Mutating a nanobody against an SDR family oxidoreductase

The target was an SDR family NAD(P)-dependent oxidoreductase from Alphaproteobacteria.

Target sequence: MADRFKGKVVIVTGSASGIGEATARRFVAEGAKVVLVDRNKDTLEKVAKSLPADQVMACAVDVSESRAVDGMVTAVVDRFGRLDVIVNNAGVHAWGRPCFHH

Starting nanobody, numbered sequentially along the chain: QVQLVESGGGLVQAGGSLRLSCAASGRTSSTYAMGWFRQAPGKERESVAAIRWGGGSTHYADSVKGRFTISRDNSKNTVYLQMNSLKPEDTAVYYCAARTTFSTSGSDSYDYWGQGTQVTVSS

Predicted structure:
């Protein structure tokens, strides 16, 4: 169980609270490296501090801004060497993306 | 919750060398980047050098390129600044800093700071 996502790097948007936070915690528990993304830096950092430091990366990013997302992806690859999965949980609208949660 | 302690400062003659160390403790694996800053009396604090995670990407202020080298030893949670060919203009308090959260504000603000170590270069 703890190895289900070992070696995988997962971005979870909207991860400072609610469903996104729970999703991020589950990936961490299953061995993933998890990138926690939310606009609210203070709440995001609280979640990150409750998780193993070597498995998480906090990104205070507005995902509606493409330059910000590009910078974030560069930072993720610098930290973890890869990116495997994006779980978009930042809201009910993800422009041009078919797999969003509501 | 990263704590930073600088060491290795002191008095050195112009043309000499000095190696600064910054020991990190706490949640050190959460650091995104670490860097060195300096502040001379009556001047604004300025970035000197920075090093990022995994890839070891480095950046230097123009005034120190070719003379200073930043490096990191992950096994010791320590960042170094090798300072060669020192000049009187390099006299300053040198600060180690660490950044743990990536931000889109365009800010390179560092979240954690050491106490500083004095470097004095005499002519």
């Amino acid at each position: 169980m703890a190895d289900r996502f070992k070696g995988k790097v997962v971005i979870v948007t909207g991860s400072a609270s609610g469903i996104g936070e729970a999703t991020a915690r589950r990936f961490v528990a299953e061995g993933a490296k998890v990138v926690l993304v939310d606009r609210n830096k203070d709440t995001l950092e609280k979640v990150a501090k409750s998780l193993p430091a070597d498995q998480v990366m906090a990104c205070a990013v507005d995902v509606s801004e493409s330059r910000a997302v590009d910078g974030m992806v560069t930072a993720v690859v610098d930290r973890f060497g890869r990116l495997d999965v994006i779980v978009n949980n930042a809201g009910v609208h993800a422009w041009g993306r078919p797999c969003f949660h509501h | 919750q990263v704590q930073l302690v600088e060491s290795g400062g002191g008095l050195v003659q112009a043309g000499g060398s000095l190696r600064l160390s910054c020991a990190a403790s706490g949640r050190t694996s959460s650091t995104y980047a670490m860097g060195w800053f300096r502040q001379a009396p009556g001047k604004e604090r300025e970035s000197v050098a920075a090093i990022r995670w995994g890839g070891g990407s480095t950046h230097y202020a123009d005034s120190v390129k070719g003379r200073f080298t930043i490096s990191r030893d992950n096994s010791k949670n320590t960042v170094y600044l090798q300072m060669n060919s020192l000049k009187p203009e390099d006299t300053a308090v040198y600060y180690c800093a660490a950044r743990t959260t990536f931000s889109t504000s365009g800010s390179d603000s560092y979240d954690y700071w050491g106490q500083g170590t004095q470097v004095t270069v005499s002519s």

Nothing was measured in a laboratory: all structures and outcomes were computed predictions.

The first mutant changed threonine 101 to lysine in the binder's CDR3 loop, and computationally it bound less favorably than the starting design. The threonine had rested against target Lys41 and Ala58 and hydrogen-bonded to Glu45. The mutant could not be placed reliably, but a long, positive side chain may have fitted poorly beside target Lys41.

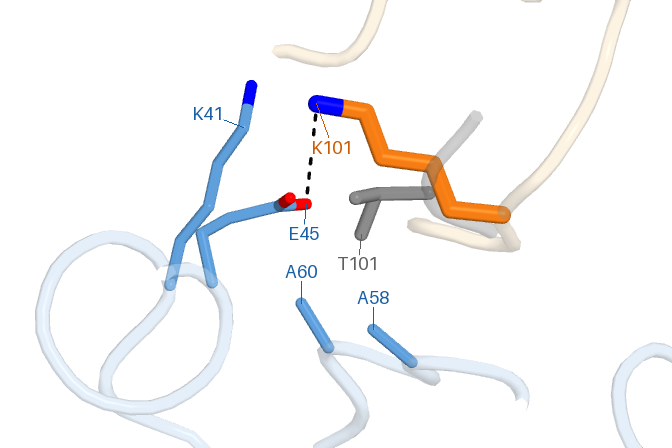
Threonine 101 to lysine, with the old side chain gray, the new one orange, and target Lys41, Glu45, Ala58 and Ala60 blue. Only one of the repeated predictions is pictured each time, with dashes for its possible hydrogen bonds; the text counts only contacts that most of the models share.

Changing threonine 100 to lysine and threonine 104 to valine, both in CDR3, reduced predicted affinity. Binder Thr100 had only grazed target Ala58, while binder Thr104 lay against target Ala68. The new arrangement was uncertain, and this mutant alone could not separate the two effects.

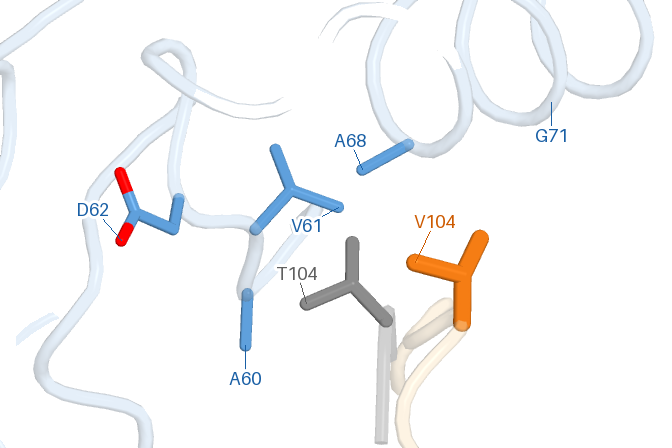
Threonine 104 to valine, with target Ala60, Val61 and Ala68.

Following serine 29 to threonine in CDR1 and phenylalanine 102 to threonine in CDR3, the binder was expected to bind far less tightly. The serine had contacted target Ala53, Asp54 and Arg79. The phenylalanine had formed backbone hydrogen bonds with the target strand at Ala58 and Ala60, and covered Cys59, Val61, Gly71, Met72 and Ala75. No dependable structure emerged, but threonine was probably too small and polar for that largely hydrophobic patch.

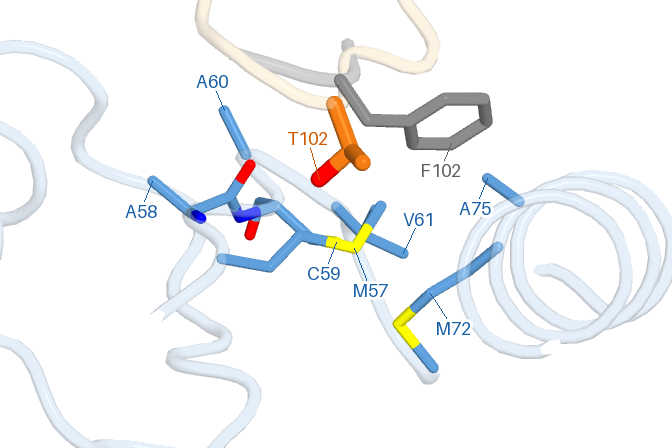
Phenylalanine 102 to threonine, overlaid on the earlier pose, with target Cys59, Val61 and Met72.

Mutating threonine 101 to serine undermined the predicted interaction. Serine kept a hydroxyl that could in principle reach target Glu45, but lacked threonine's methyl branch. Although its contacts were unresolved, this suggested that a branched shape mattered beside target Lys41 and Ala58.

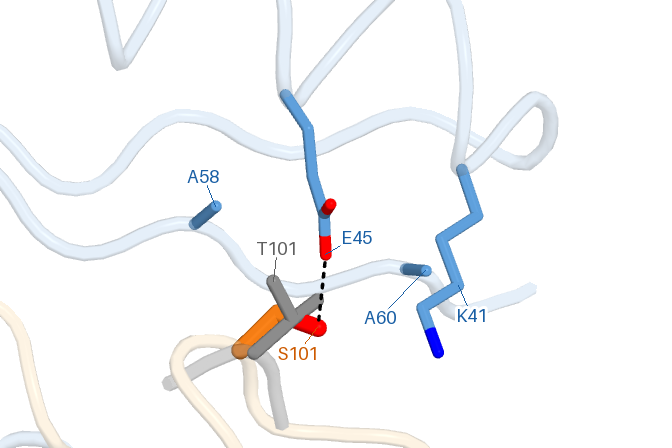
Threonine 101 to serine, with target Lys41, Glu45 and Ala58.

For glycine 54 to serine in CDR2 with phenylalanine 102 to glycine, the computed verdict was much worse binding. Binder Gly54 had only brushed target Asp78, whereas the second mutation removed a whole ring from the hydrophobic patch. That seemed the likelier cause, though neither mutation was isolated and the pose was unreliable.

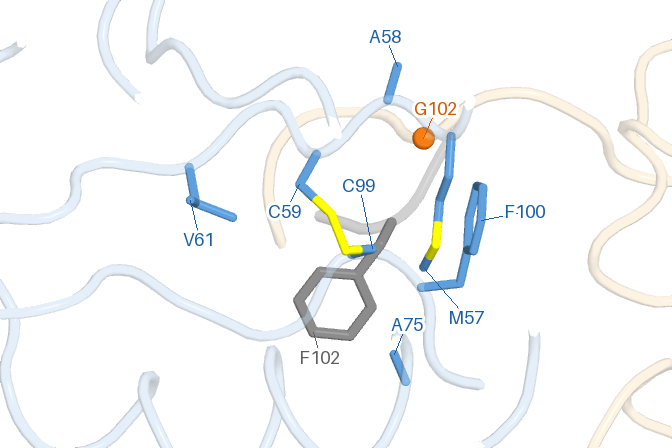
Phenylalanine 102 to glycine, with target Met57, Cys59, Val61 and Ala75.

Computationally, the binder carrying arginine 27 to threonine in CDR1 bound less favorably. The arginine had hydrogen-bonded to the backbone of target Ala48, Lys49 and Leu51, at the end of a helix, and leaned on Lys49 and Ala53. The mutant's placement was uncertain, but threonine presumably lacked the reach and the multiple donors that suit exposed backbone carbonyls.

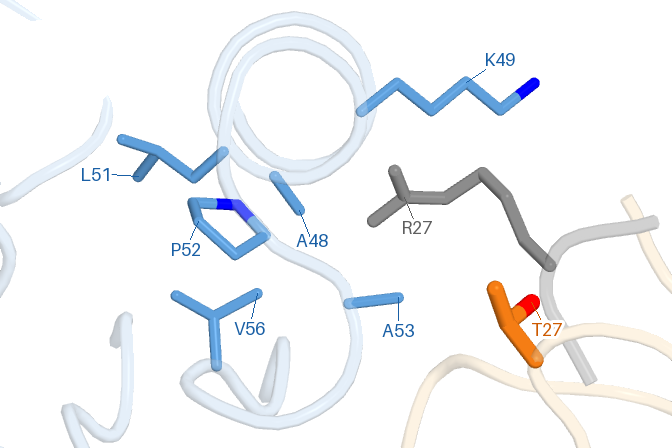
Arginine 27 to threonine, with target Ala48, Lys49 and Leu51.

Combining arginine 27 to leucine with phenylalanine 102 to isoleucine greatly reduced predicted affinity and left no trustworthy pose. A leucine side chain could not donate hydrogen bonds to the target backbone, and isoleucine, although hydrophobic, lacked the ring's broad face. Either loss could have contributed.

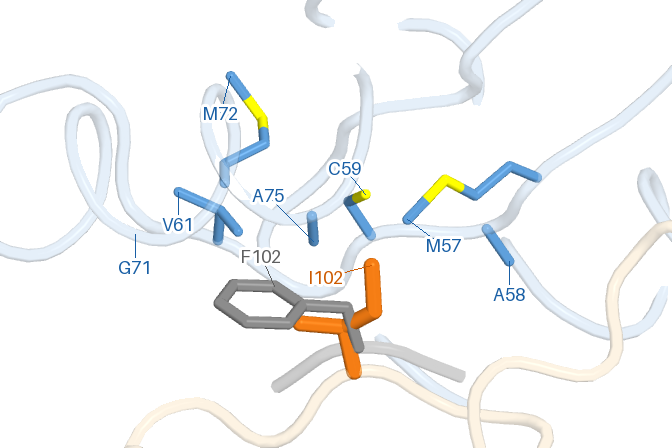
Phenylalanine 102 to isoleucine, overlaid on the earlier pose, with target Cys59, Val61 and Met72.

After arginine 27 to tyrosine and threonine 101 to glycine, the binder was predicted to hold the target far less tightly. The new contacts could not be established. Tyrosine probably could not reproduce arginine's bonds around target Ala48, and glycine offered no side chain to set against target Lys41 and Ala58.

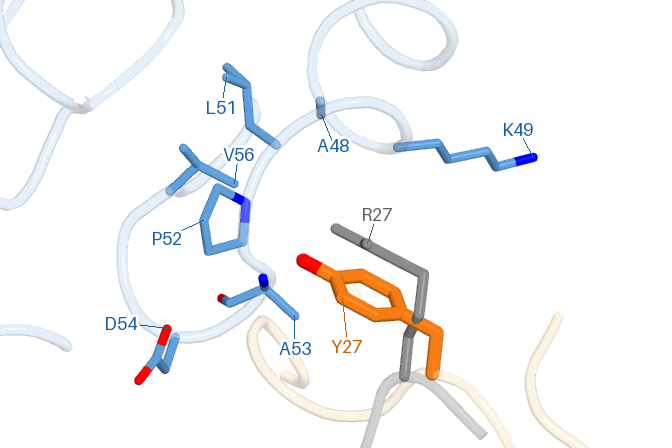
Arginine 27 to tyrosine, overlaid on the earlier pose, with target Ala48, Lys49 and Ala53.

With threonine 104 to valine alone, the modelled interaction was essentially undisturbed. These similarly shaped residues both lay against target Ala68, so the hydroxyl appeared dispensable. This pointed to binder Lys100 as the problem in the second mutant. The starting sequence remained the best design so far.

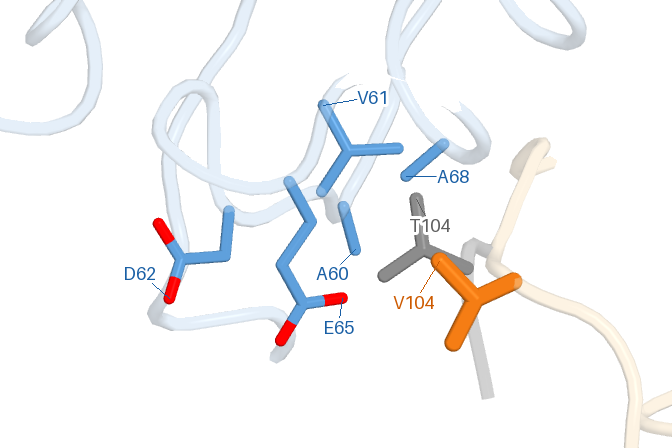
Threonine 104 to valine, with target Val61, Glu65 and Ala68.

For threonine 101 to valine with phenylalanine 102 to tyrosine, the predicted verdict was improved binding. Valine kept the branched shape, giving up the hydrogen bond to target Glu45 but fitting against Lys41, Glu45 and Ala58. Tyrosine retained phenylalanine's contacts and added hydrogen bonds to the backbone of target Gly71 and Met72, plausibly anchoring the ring. Binder Tyr112 also gained a hydrogen bond to target Glu45. The credit could not be divided, and both mutations were carried forward.

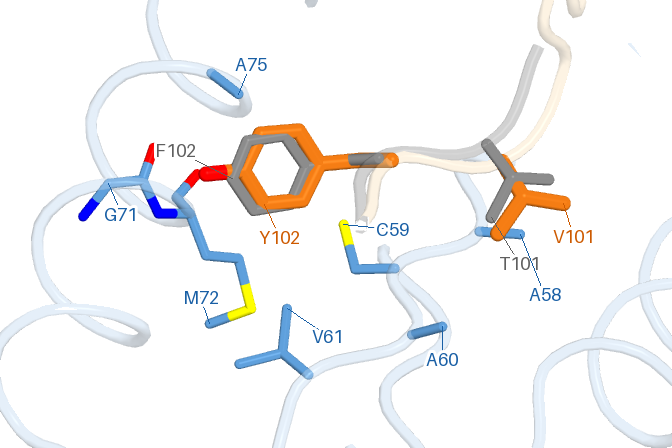
Phenylalanine 102 to tyrosine and threonine 101 to valine, with target Ala58, Gly71 and Met72.

Computationally, the mutant carrying tyrosine 102 to tryptophan and serine 109 to proline bound comparably to the best design so far. Tryptophan preserved the strand pairing and reached target Met57, perhaps offsetting the loss of tyrosine's hydrogen bonds to Gly71 and Met72. Binder position 109, in CDR3, only skimmed target Lys41 either way. Neither mutation was kept.

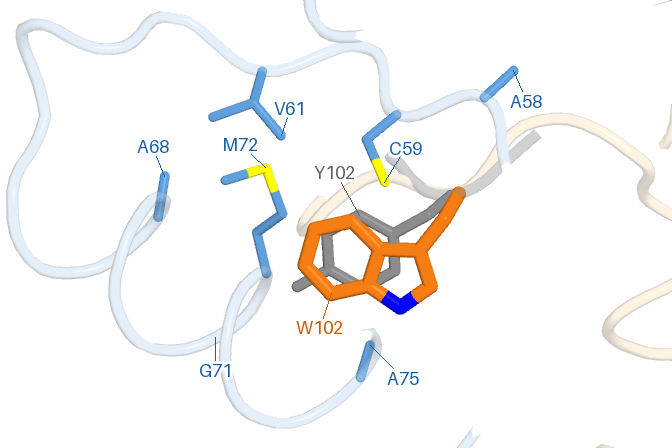
Tyrosine 102 to tryptophan, with target Cys59, Gly71, Met72 and Ala75.

Changing tyrosine 32 to lysine in CDR1 and valine 101 to tyrosine sharply reduced predicted affinity. Binder Tyr32 had been in light contact with target Met57 and Ala75. With no reliable structure, the explanations were tentative: lysine brought charge to a nonpolar surface, and tyrosine may have overfilled valine's place beside target Lys41, Glu45 and Ala58.

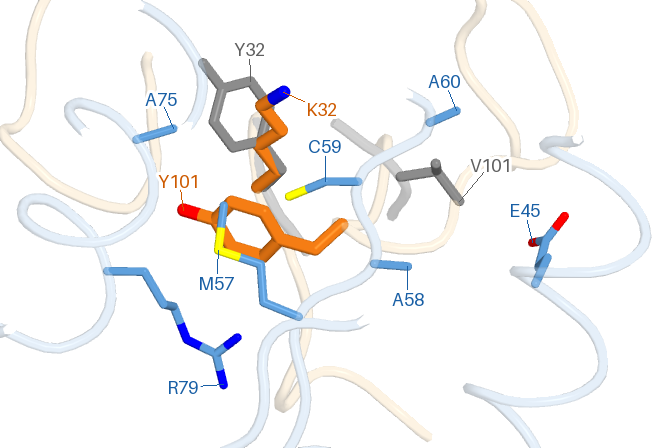
Valine 101 to tyrosine and tyrosine 32 to lysine, overlaid on the earlier pose, with target Glu45, Met57 and Ala75.

Following serine 30 to threonine in CDR1, the binder was expected to bind about as tightly as the best design so far. Threonine made fuller contact with target Ala53, but binder Arg27 lost its hydrogen bond to target Lys49, and binder Ser29 its packing against target Asp54. These changes may have cancelled, and the serine stayed.

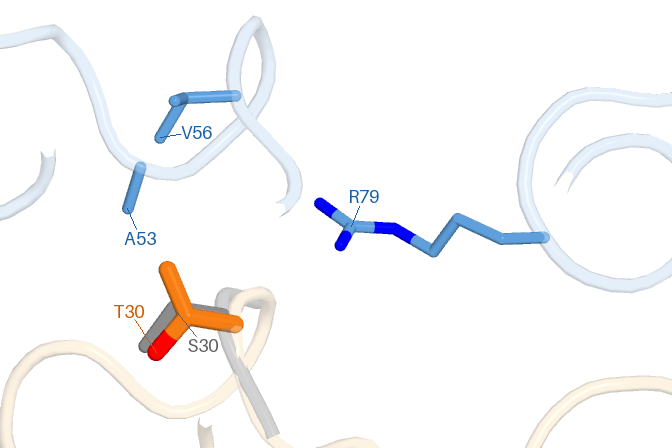
Serine 30 to threonine, with target Ala53, Val56 and Arg79.

Mutating glycine 56 to serine in CDR2 reinforced the predicted interaction. The glycine had made no consistent contact, and serine merely brushed target Asp78. Elsewhere, binder Tyr32 settled against target Met57, while binder Tyr112 lost its bond to target Glu45. These contacts did not clearly explain the gain, but the mutation joined the best design so far.

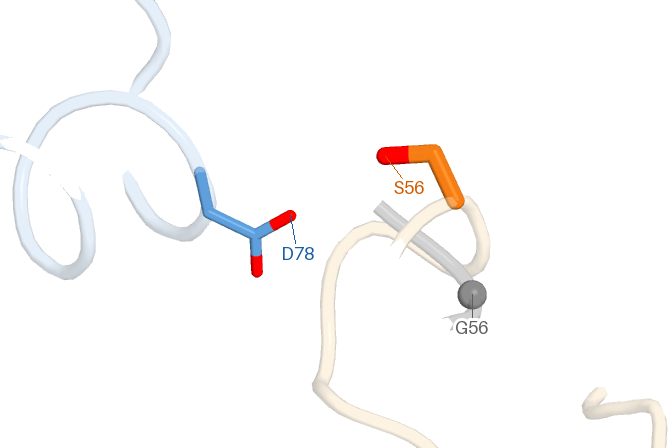
Glycine 56 to serine, with target Asp78.

For arginine 52 to methionine with serine 57 to isoleucine, both in CDR2, the computed verdict was greatly improved binding. The arginine, originally salt-bridged to target Asp78, had by now been simply resting against it. Methionine lay against target Ala75 instead, and isoleucine made firm contact with target Asp78, which serine had scarcely reached. Better nonpolar packing along this helix plausibly outweighed a lost hydrogen bond from binder Ser29 to target Asp54. Both mutations were carried forward.

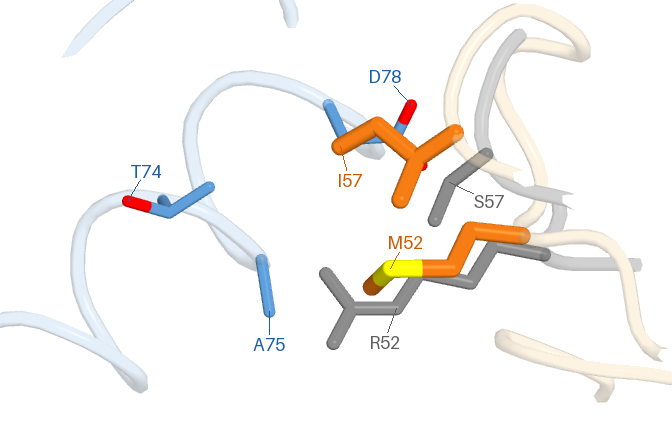
Arginine 52 to methionine and serine 57 to isoleucine, with target Thr74, Ala75 and Asp78.

Computationally, the binder carrying tryptophan 53 to asparagine in CDR2 and aspartate 111 to isoleucine in CDR3 bound far less favorably than the best design so far. Asparagine still touched target Arg79, but tryptophan's backbone hydrogen bond to target Asp78 was gone. Isoleucine lost aspartate's salt bridge to target Lys41 and only grazed Glu45, and the binder shifted. Removing a negative charge near target Glu45 apparently did not make up for these losses.

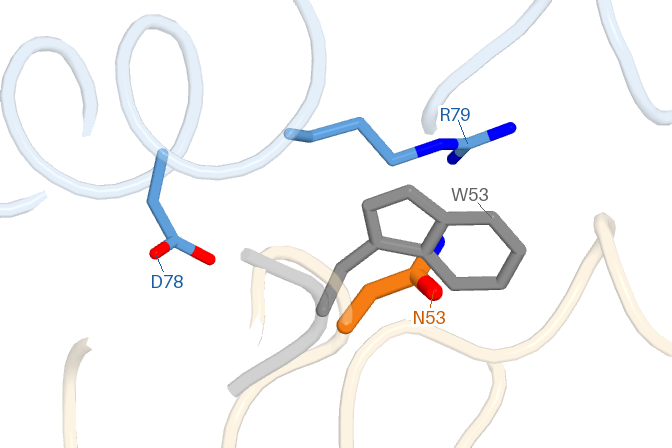
Tryptophan 53 to asparagine, with target Asp78 and Arg79.

Changing serine 30 to lysine and tyrosine 112 to tryptophan greatly reduced predicted affinity. Lysine pressed against target Ala53, while binder Ser29 traded its packing there for hydrogen bonds to the backbone of target Ala53 and Asp54. In CDR3, tryptophan lost tyrosine's faint contacts with target Glu45 and Lys49. Such modest changes left the size of the drop unexplained.

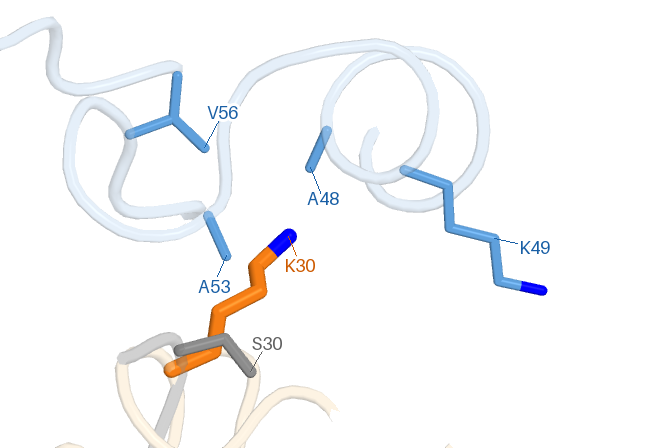
Serine 30 to lysine, with target Ala48, Lys49 and Ala53.

After threonine 100 to isoleucine and tyrosine 102 to valine, the binder was expected to bind less tightly. Isoleucine made closer contact with target Glu45. Valine kept the strand pairing and still met target Cys59 and Ala75, but lost Met57, Val61, Gly71 and Met72. Backbone pairing seemed insufficient without a ring to fill the patch, though the isoleucine may also have contributed.

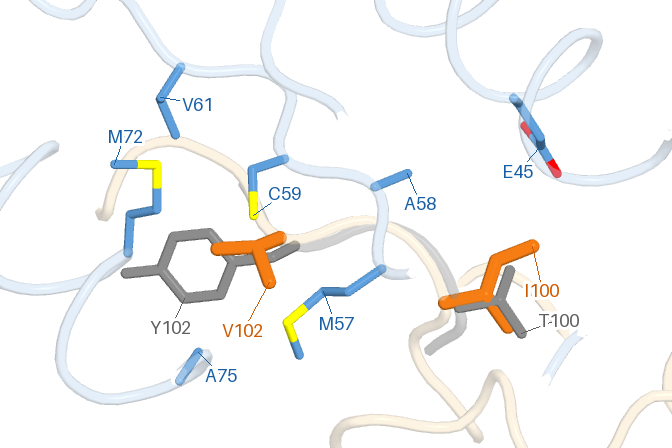
Tyrosine 102 to valine and threonine 100 to isoleucine, with target Glu45, Cys59, Met72 and Ala75.

With isoleucine 57 to glycine and serine 103 to valine, the modelled interaction was severely undermined. Glycine lost isoleucine's contact with target Asp78, although binder Met52 and Ser56 gained contacts there. Binder position 103, in CDR3, hardly met target Ala60 before or after. The missing isoleucine was thus the more visible cause, though it was not isolated, and neither mutation was kept.

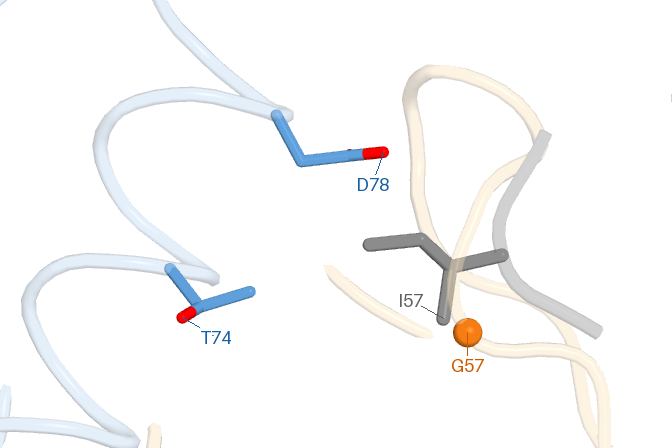
Isoleucine 57 to glycine, with target Thr74 and Asp78.

The best design overall combined arginine 52 to methionine, glycine 56 to serine, serine 57 to isoleucine, threonine 101 to valine and phenylalanine 102 to tyrosine. It was predicted to bind far better than the starting nanobody, with a confidently modelled interface.

Final sequence: QVQLVESGGGLVQAGGSLRLSCAASGRTSSTYAMGWFRQAPGKERESVAAIMWGGSITHYADSVKGRFTISRDNSKNTVYLQMNSLKPEDTAVYYCAARTVYSTSGSDSYDYWGQGTQVTVSS

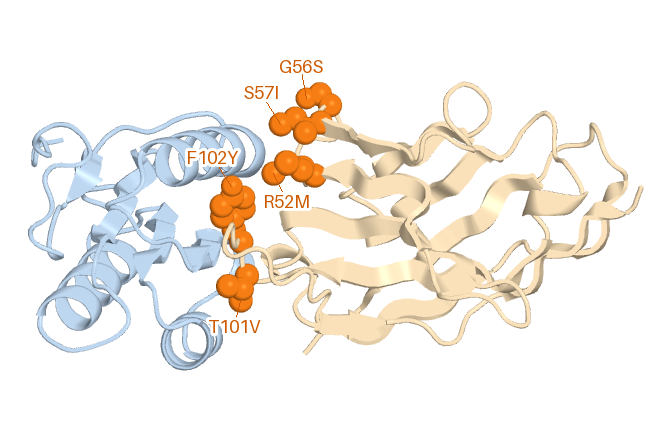
The whole final complex, with the target pale blue, the binder pale orange, and side chains that differ from the start as orange spheres.

Against this target, the predictions favored an aromatic residue at binder position 102, paired with the target strand at Ala58 and Ala60 and covering the hydrophobic patch between strand and helix. Tyrosine added hydrogen bonds there, and tryptophan was tolerated. Binder position 101 suited a compact, branched residue such as valine or threonine, and position 104 accepted either. In CDR2, the predictions favored Ser56 and the nonpolar pair Met52 and Ile57, set along the target helix at Ala75 and Asp78. They also favored keeping binder Arg27 for its hydrogen bonds to the target backbone and, on evidence from a double mutant, binder Trp53 and Asp111 opposite target Arg79 and Lys41.

The clearest things to avoid were lysine or serine at binder position 101 and threonine at 27, while every mutant lacking a ring at 102 also fared worse. Lysine at 30, 32 or 100, glycine at 57, glycine or tyrosine at 101 and tryptophan at 112 looked unfavorable in the predictions too, although each was tested only alongside another mutation.